Biochemist: The target is a DUF930 domain-containing protein, with this sequence: MQKAKSIFGGALLLGSALILTPAKAAGELSQAQQAMIASQIKELKAPEERAVAAGWSDAKKVAEFICRPLALSELQKWNKQADRVFLGTDDPRTLDLTDNHLLSGSGDVRTGNDWTSFKFTCELDPQTGKARSFESDLSSR

The binder is a nanobody that starts as: QLQLVESGGGLVQAGGSMRLSCAASRNIPFYDMGWHRQAPGKQRELVAKIEGSSTNYADSVKGRFTISRDNTKNTVYLQMNSLKVEDTAVYYCAAILSSLSALYWGQGTQVTVSS

Where does it sit?

Structural biologist: Across target helices bearing E49, V52, E64 and R68, strands bearing R84, F86 and R110, and nearby loops. Numbering is sequential along each chain, without an antibody scheme. All structures and outcomes here are computed predictions, not measurements.

Biochemist: The starting design is our incumbent, the best so far. What do the binder substitutions R26Y, F30W and S101R do together?

Structural biologist: They give a large predicted loss. In CDR1, R26 forms a salt bridge with target E48 and F30 rests on target A46. In CDR3, S101 hydrogen-bonds to target E64, R68 and V85. The variant cannot be placed reliably, and it does not separate the three effects.

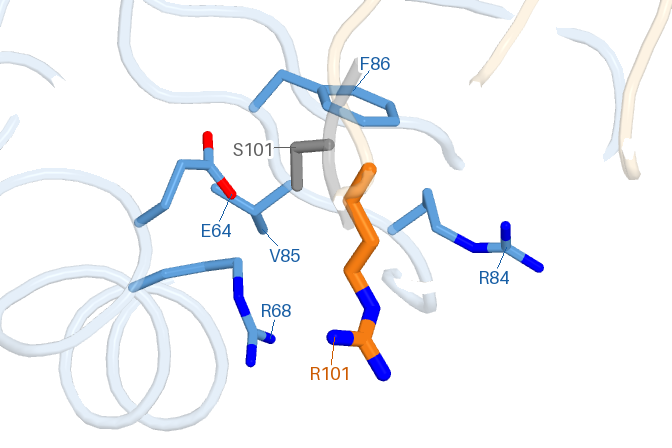
S101R is shown with target E64, R68, V85 and F86, with the old side chain gray, the new one orange and the target blue. Dashes in these pictures mark polar contacts in a single prediction; the text counts only contacts that most of the models share.

Biochemist: What about L103I in CDR3?

Structural biologist: It is level by the score, so the incumbent stays. Both hydrophobic isomers lie against target F86, although binder R26 loses its salt bridge.

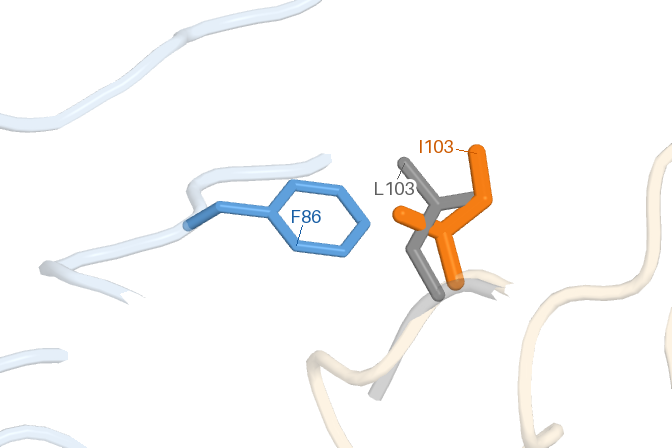
L103I is shown beside target F86.

Biochemist: And Y31N in CDR1?

Structural biologist: Predicted binding is about unchanged, and Y31 stays. Asparagine gives up tyrosine's hydrogen bond and packing with target E48. Other contacts rearrange, perhaps compensating: binder R26 loses its salt bridge, for instance, while D32 gains one with target R110.

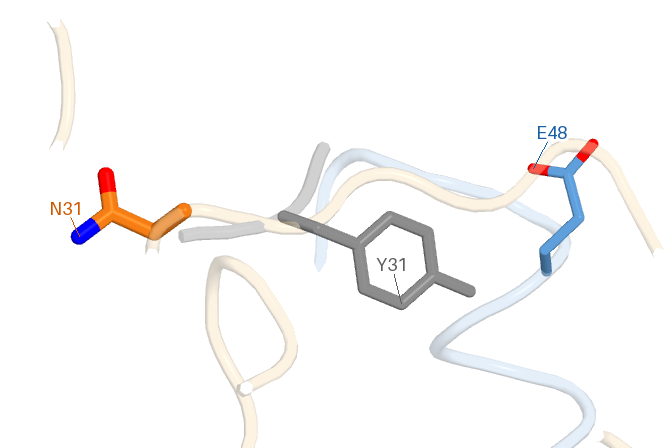
Y31N appears with target E48.

Biochemist: How does L100Y fare in CDR3?

Structural biologist: It is a far poorer predicted binder. Leucine nestles among target L44, E49, W56, E64 and F65, whereas tyrosine yields no dependable pose. Its larger, hydroxyl-bearing ring probably does not fit this pocket.

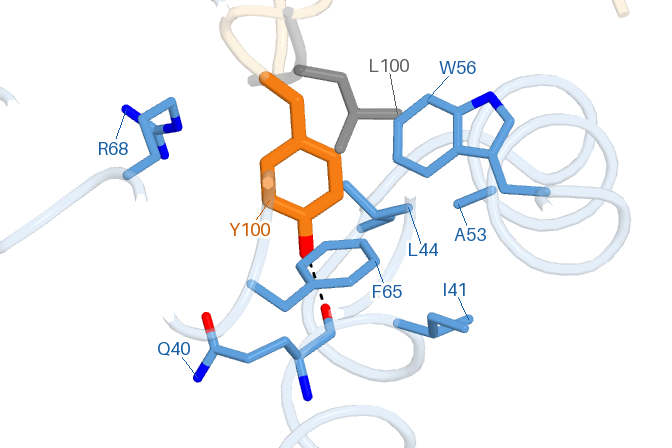
L100Y is drawn among target L44, W56, F65 and R68.

Biochemist: Suppose Y31K, A58H and L97N come together.

Structural biologist: The modelled interaction gets much weaker, with no trustworthy placement. Y31 normally engages target E48, A58 in CDR2 grazes target N113, and L97 in CDR3 lies against target E49 and V52. Making L97 polar could cost packing, but its share is unknown.

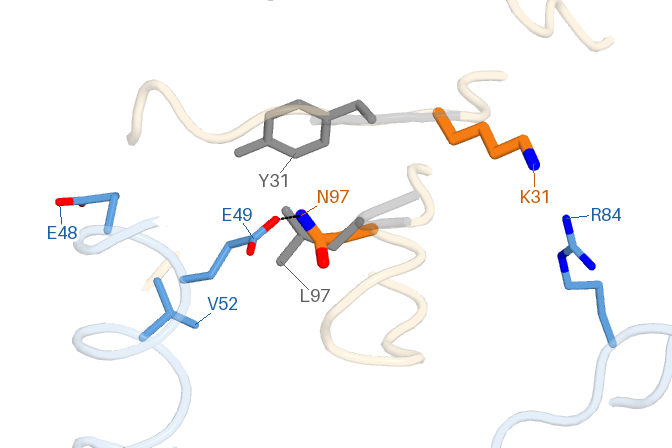
L97N and Y31K are shown with target E48, E49, V52 and R84.

Biochemist: And R26K, A58Y and S101I?

Structural biologist: That variant is far inferior by the score, and its pose is unresolved. Lysine retains the charge that faces target E48, tyrosine adds bulk near target N113, and isoleucine removes the hydroxyl that bonds to target R68. Any of them could contribute.

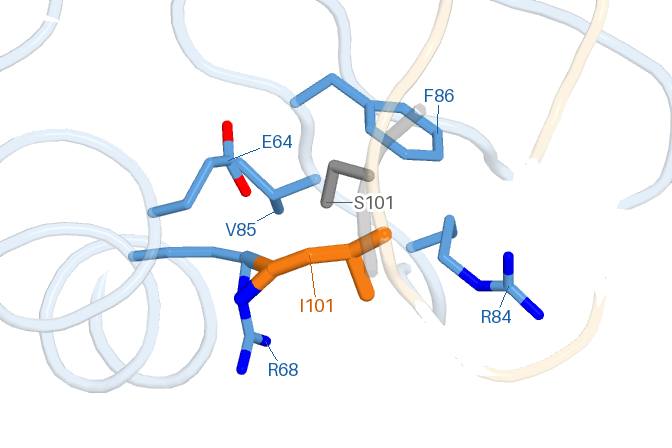
S101I appears among target E64, R68, V85 and F86.

Biochemist: What does L100I do?

Structural biologist: It brings a predicted gain and becomes the incumbent. Isoleucine keeps leucine's packing partners and adds target V52, though the backbone hydrogen bond to target R84 drops out. Branching nearer the backbone seems to fit the pocket better without tyrosine's bulk.

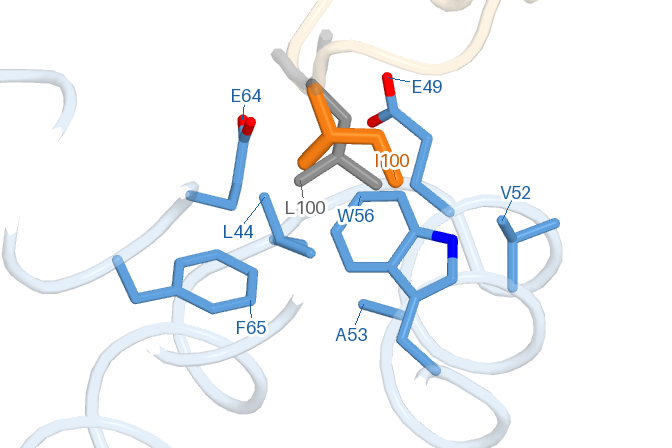
L100I is shown among target L44, V52, W56 and F65.

Biochemist: With I100 in place, what about Y104R in CDR3?

Structural biologist: It is a poorer predicted binder. Tyrosine only brushes target V52, and arginine only brushes target V52 and D90. Such faint contacts do not explain the loss.

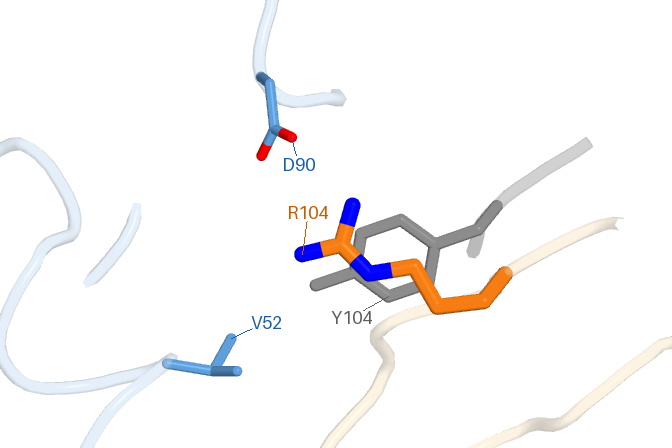
Y104R is drawn with target V52 and D90.

Biochemist: And N56S in CDR2?

Structural biologist: The prediction hardly moves, so the incumbent stands. Either small polar side chain merely skims target N113.

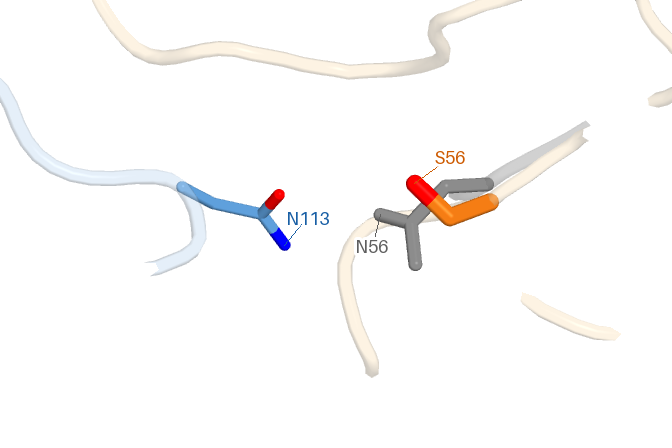
N56S appears beside target N113.

Biochemist: What does S101R do by itself?

Structural biologist: The variant is much less likely to bind, by the model. In the incumbent, serine hydrogen-bonds to target K60, E64 and V85 and sits against target F86. Arginine leaves no reliable pose, probably because it is too long for this snug polar site. It could account for the loss in the first variant.

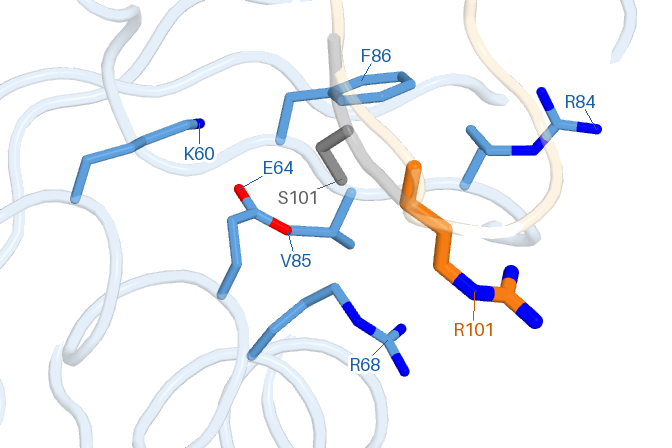
S101R is shown with target K60, E64, R68, V85 and F86.

Biochemist: How about K49I in CDR2?

Structural biologist: The modelled interaction gets weaker. Lysine lies near the like charge of target R110, which isoleucine scarcely reaches, so one might expect relief. However, binder L97 loses a backbone hydrogen bond to target R84, while binder E51 gains a salt bridge to it. That rearrangement may outweigh any repulsion removed.

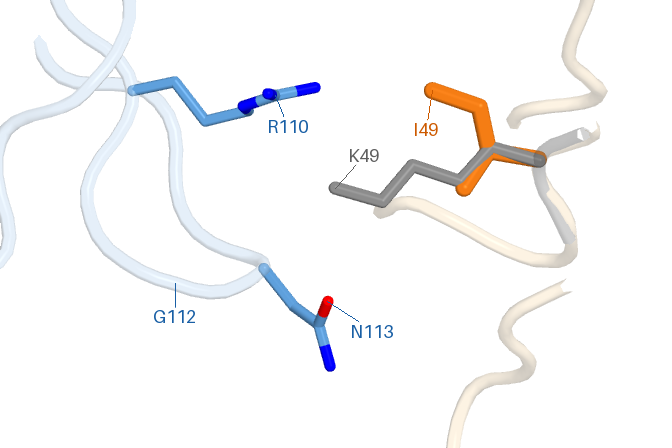
K49I is drawn with target R110, G112 and N113.

Biochemist: And N56D?

Structural biologist: It roughly ties by the score and is not kept. Aspartate has the same marginal contact with target N113 as asparagine, and its charge apparently finds no partner.

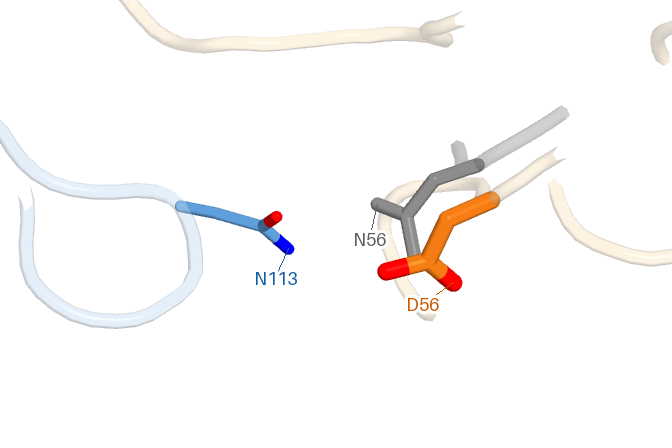
N56D is shown beside target N113.

Biochemist: What happens with D32E in CDR1?

Structural biologist: It is superior by the score and joins I100 in the incumbent. Aspartate pairs with target R84, while the longer glutamate pairs with target R110. Binder E51 loses its own bridge to that arginine, and framework L46 gains a backbone-to-backbone hydrogen bond with target N113. The extra reach may let this side of the nanobody settle better.

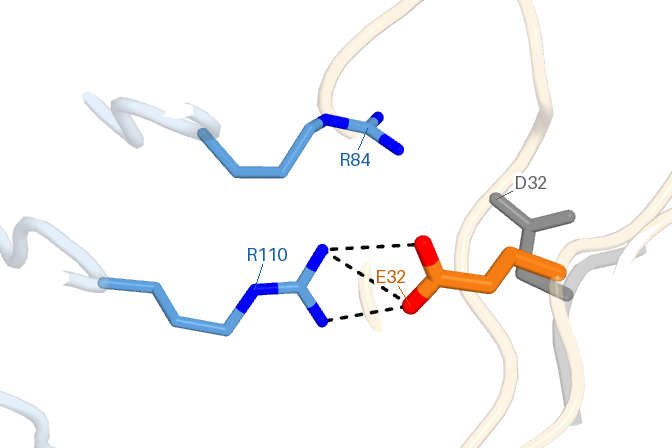
D32E appears with target R84 and R110.

Biochemist: What about F30Y, I96Y and Y104K together?

Structural biologist: They bring a large predicted loss, with no credible pose. In the incumbent, F30 meets target A46, Y104 grazes target V52, and I96 in CDR3 fits against target R84, F86 and W115. A ring at binder position 96 might crowd that patch, but no variant tests it alone.

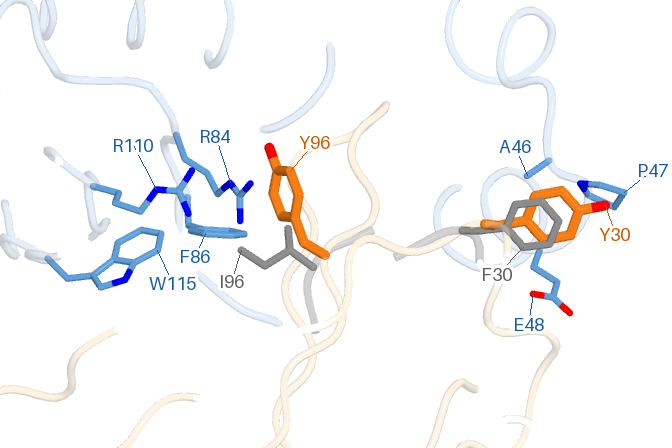
I96Y and F30Y are shown with target A46, R84, F86 and W115.

Biochemist: And S101R, now that the binder has E32?

Structural biologist: It is again far inferior by the score. Serine bonds to target E64 and the backbone of target V85, and arginine leaves the complex without a dependable arrangement. E32 does not appear to make room for it.

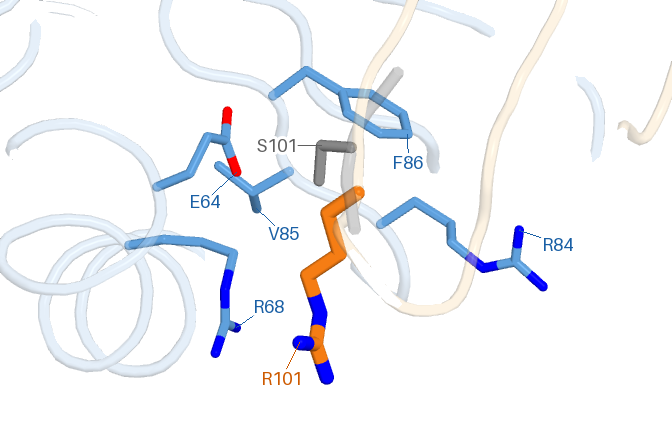
S101R is drawn among target E64, R68, V85 and F86.

Biochemist: How do S53G, S99G and L103I fare together?

Structural biologist: They make a better predicted binder, and all three enter the incumbent. Position 53 in CDR2 has no stable target contact before or after. In CDR3, G99 loses serine's side-chain hydrogen bond to target E49 but keeps the backbone one, and I103 still meets target F86.

Elsewhere, binder E32 and E51 gain salt bridges to target R84, and binder L46 gains packing against target R110. A backbone bond from I100 to target R84, present in the previous incumbent, disappears. Since L103I alone is neutral in the starting design, glycine flexibility may help the loops adjust, but no single substitution can take the credit.

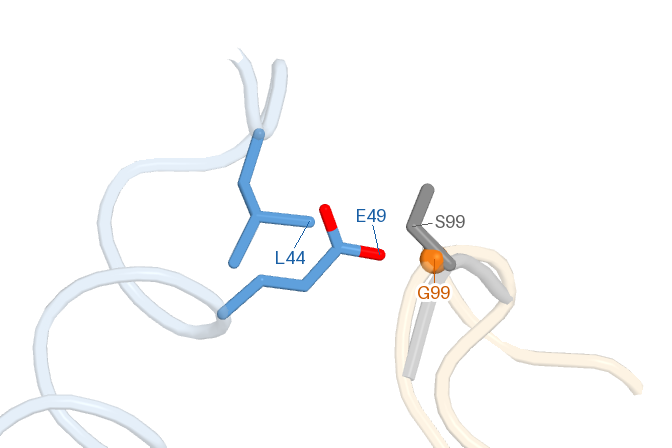
S99G is shown with target L44 and E49.

Biochemist: What does S101I do by itself?

Structural biologist: The modelled interaction gets much weaker. Isoleucine keeps the backbone bond to target E64 and lies against target R68 and F86, but serine's side-chain bonds to target E64, R68 and V85 vanish. Binder L97 also loses its backbone bond to target R84. Hydrophobic contact seems a poor replacement for that hydroxyl.

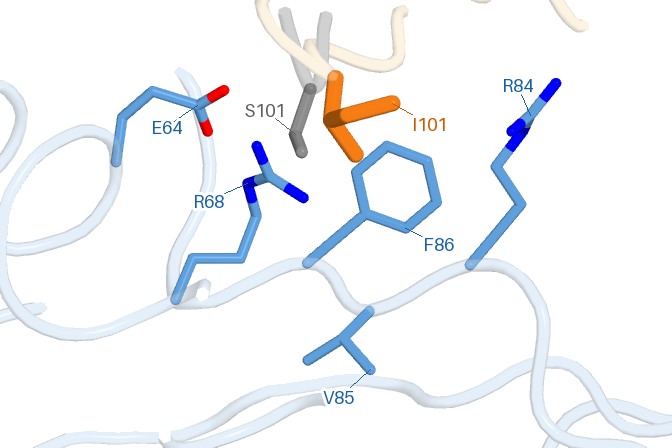
S101I appears with target E64, R68, V85 and F86.

Biochemist: Which design is best overall?

Structural biologist: The one carrying D32E, S53G, S99G, L100I and L103I. It is a far better predicted binder than the start, with a confidently modelled interface. Its sequence is: QLQLVESGGGLVQAGGSMRLSCAASRNIPFYEMGWHRQAPGKQRELVAKIEGGSTNYADSVKGRFTISRDNTKNTVYLQMNSLKVEDTAVYYCAAILSGISAIYWGQGTQVTVSS

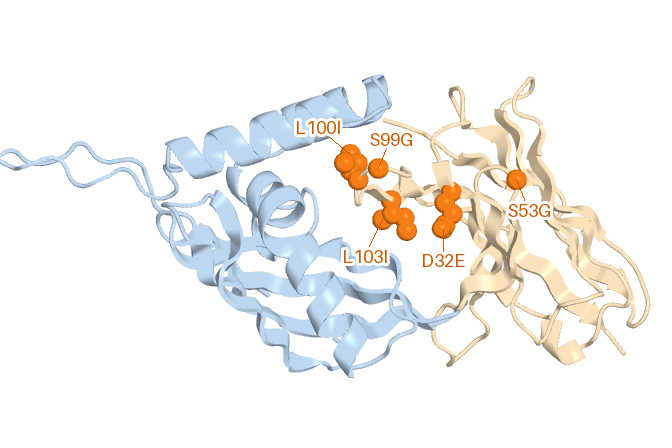
The whole complex shows the target in pale blue and the binder in pale orange, with side chains that differ from the start as orange spheres.

Biochemist: So what does this target want from a binder?

Structural biologist: The predictions favor an interface centered on CDR3. Binder position 100 suits a branched aliphatic side chain, with isoleucine preferred to leucine in the pocket of target L44, V52, W56 and F65. Position 101 suits serine, whose small hydroxyl bonds to target E64, R68 and V85. Around them, aliphatic residues at 96 and 103 cover target F86, while L97 and the backbone of G99 engage target E49.

Outside CDR3, the predictions favor glutamate at binder position 32, reaching target R84 and R110, and they tolerate the small polar replacements tried at 31 and 56. They disfavor tyrosine at 100 and arginine or isoleucine at 101 strongly, and K49I and Y104R less severely.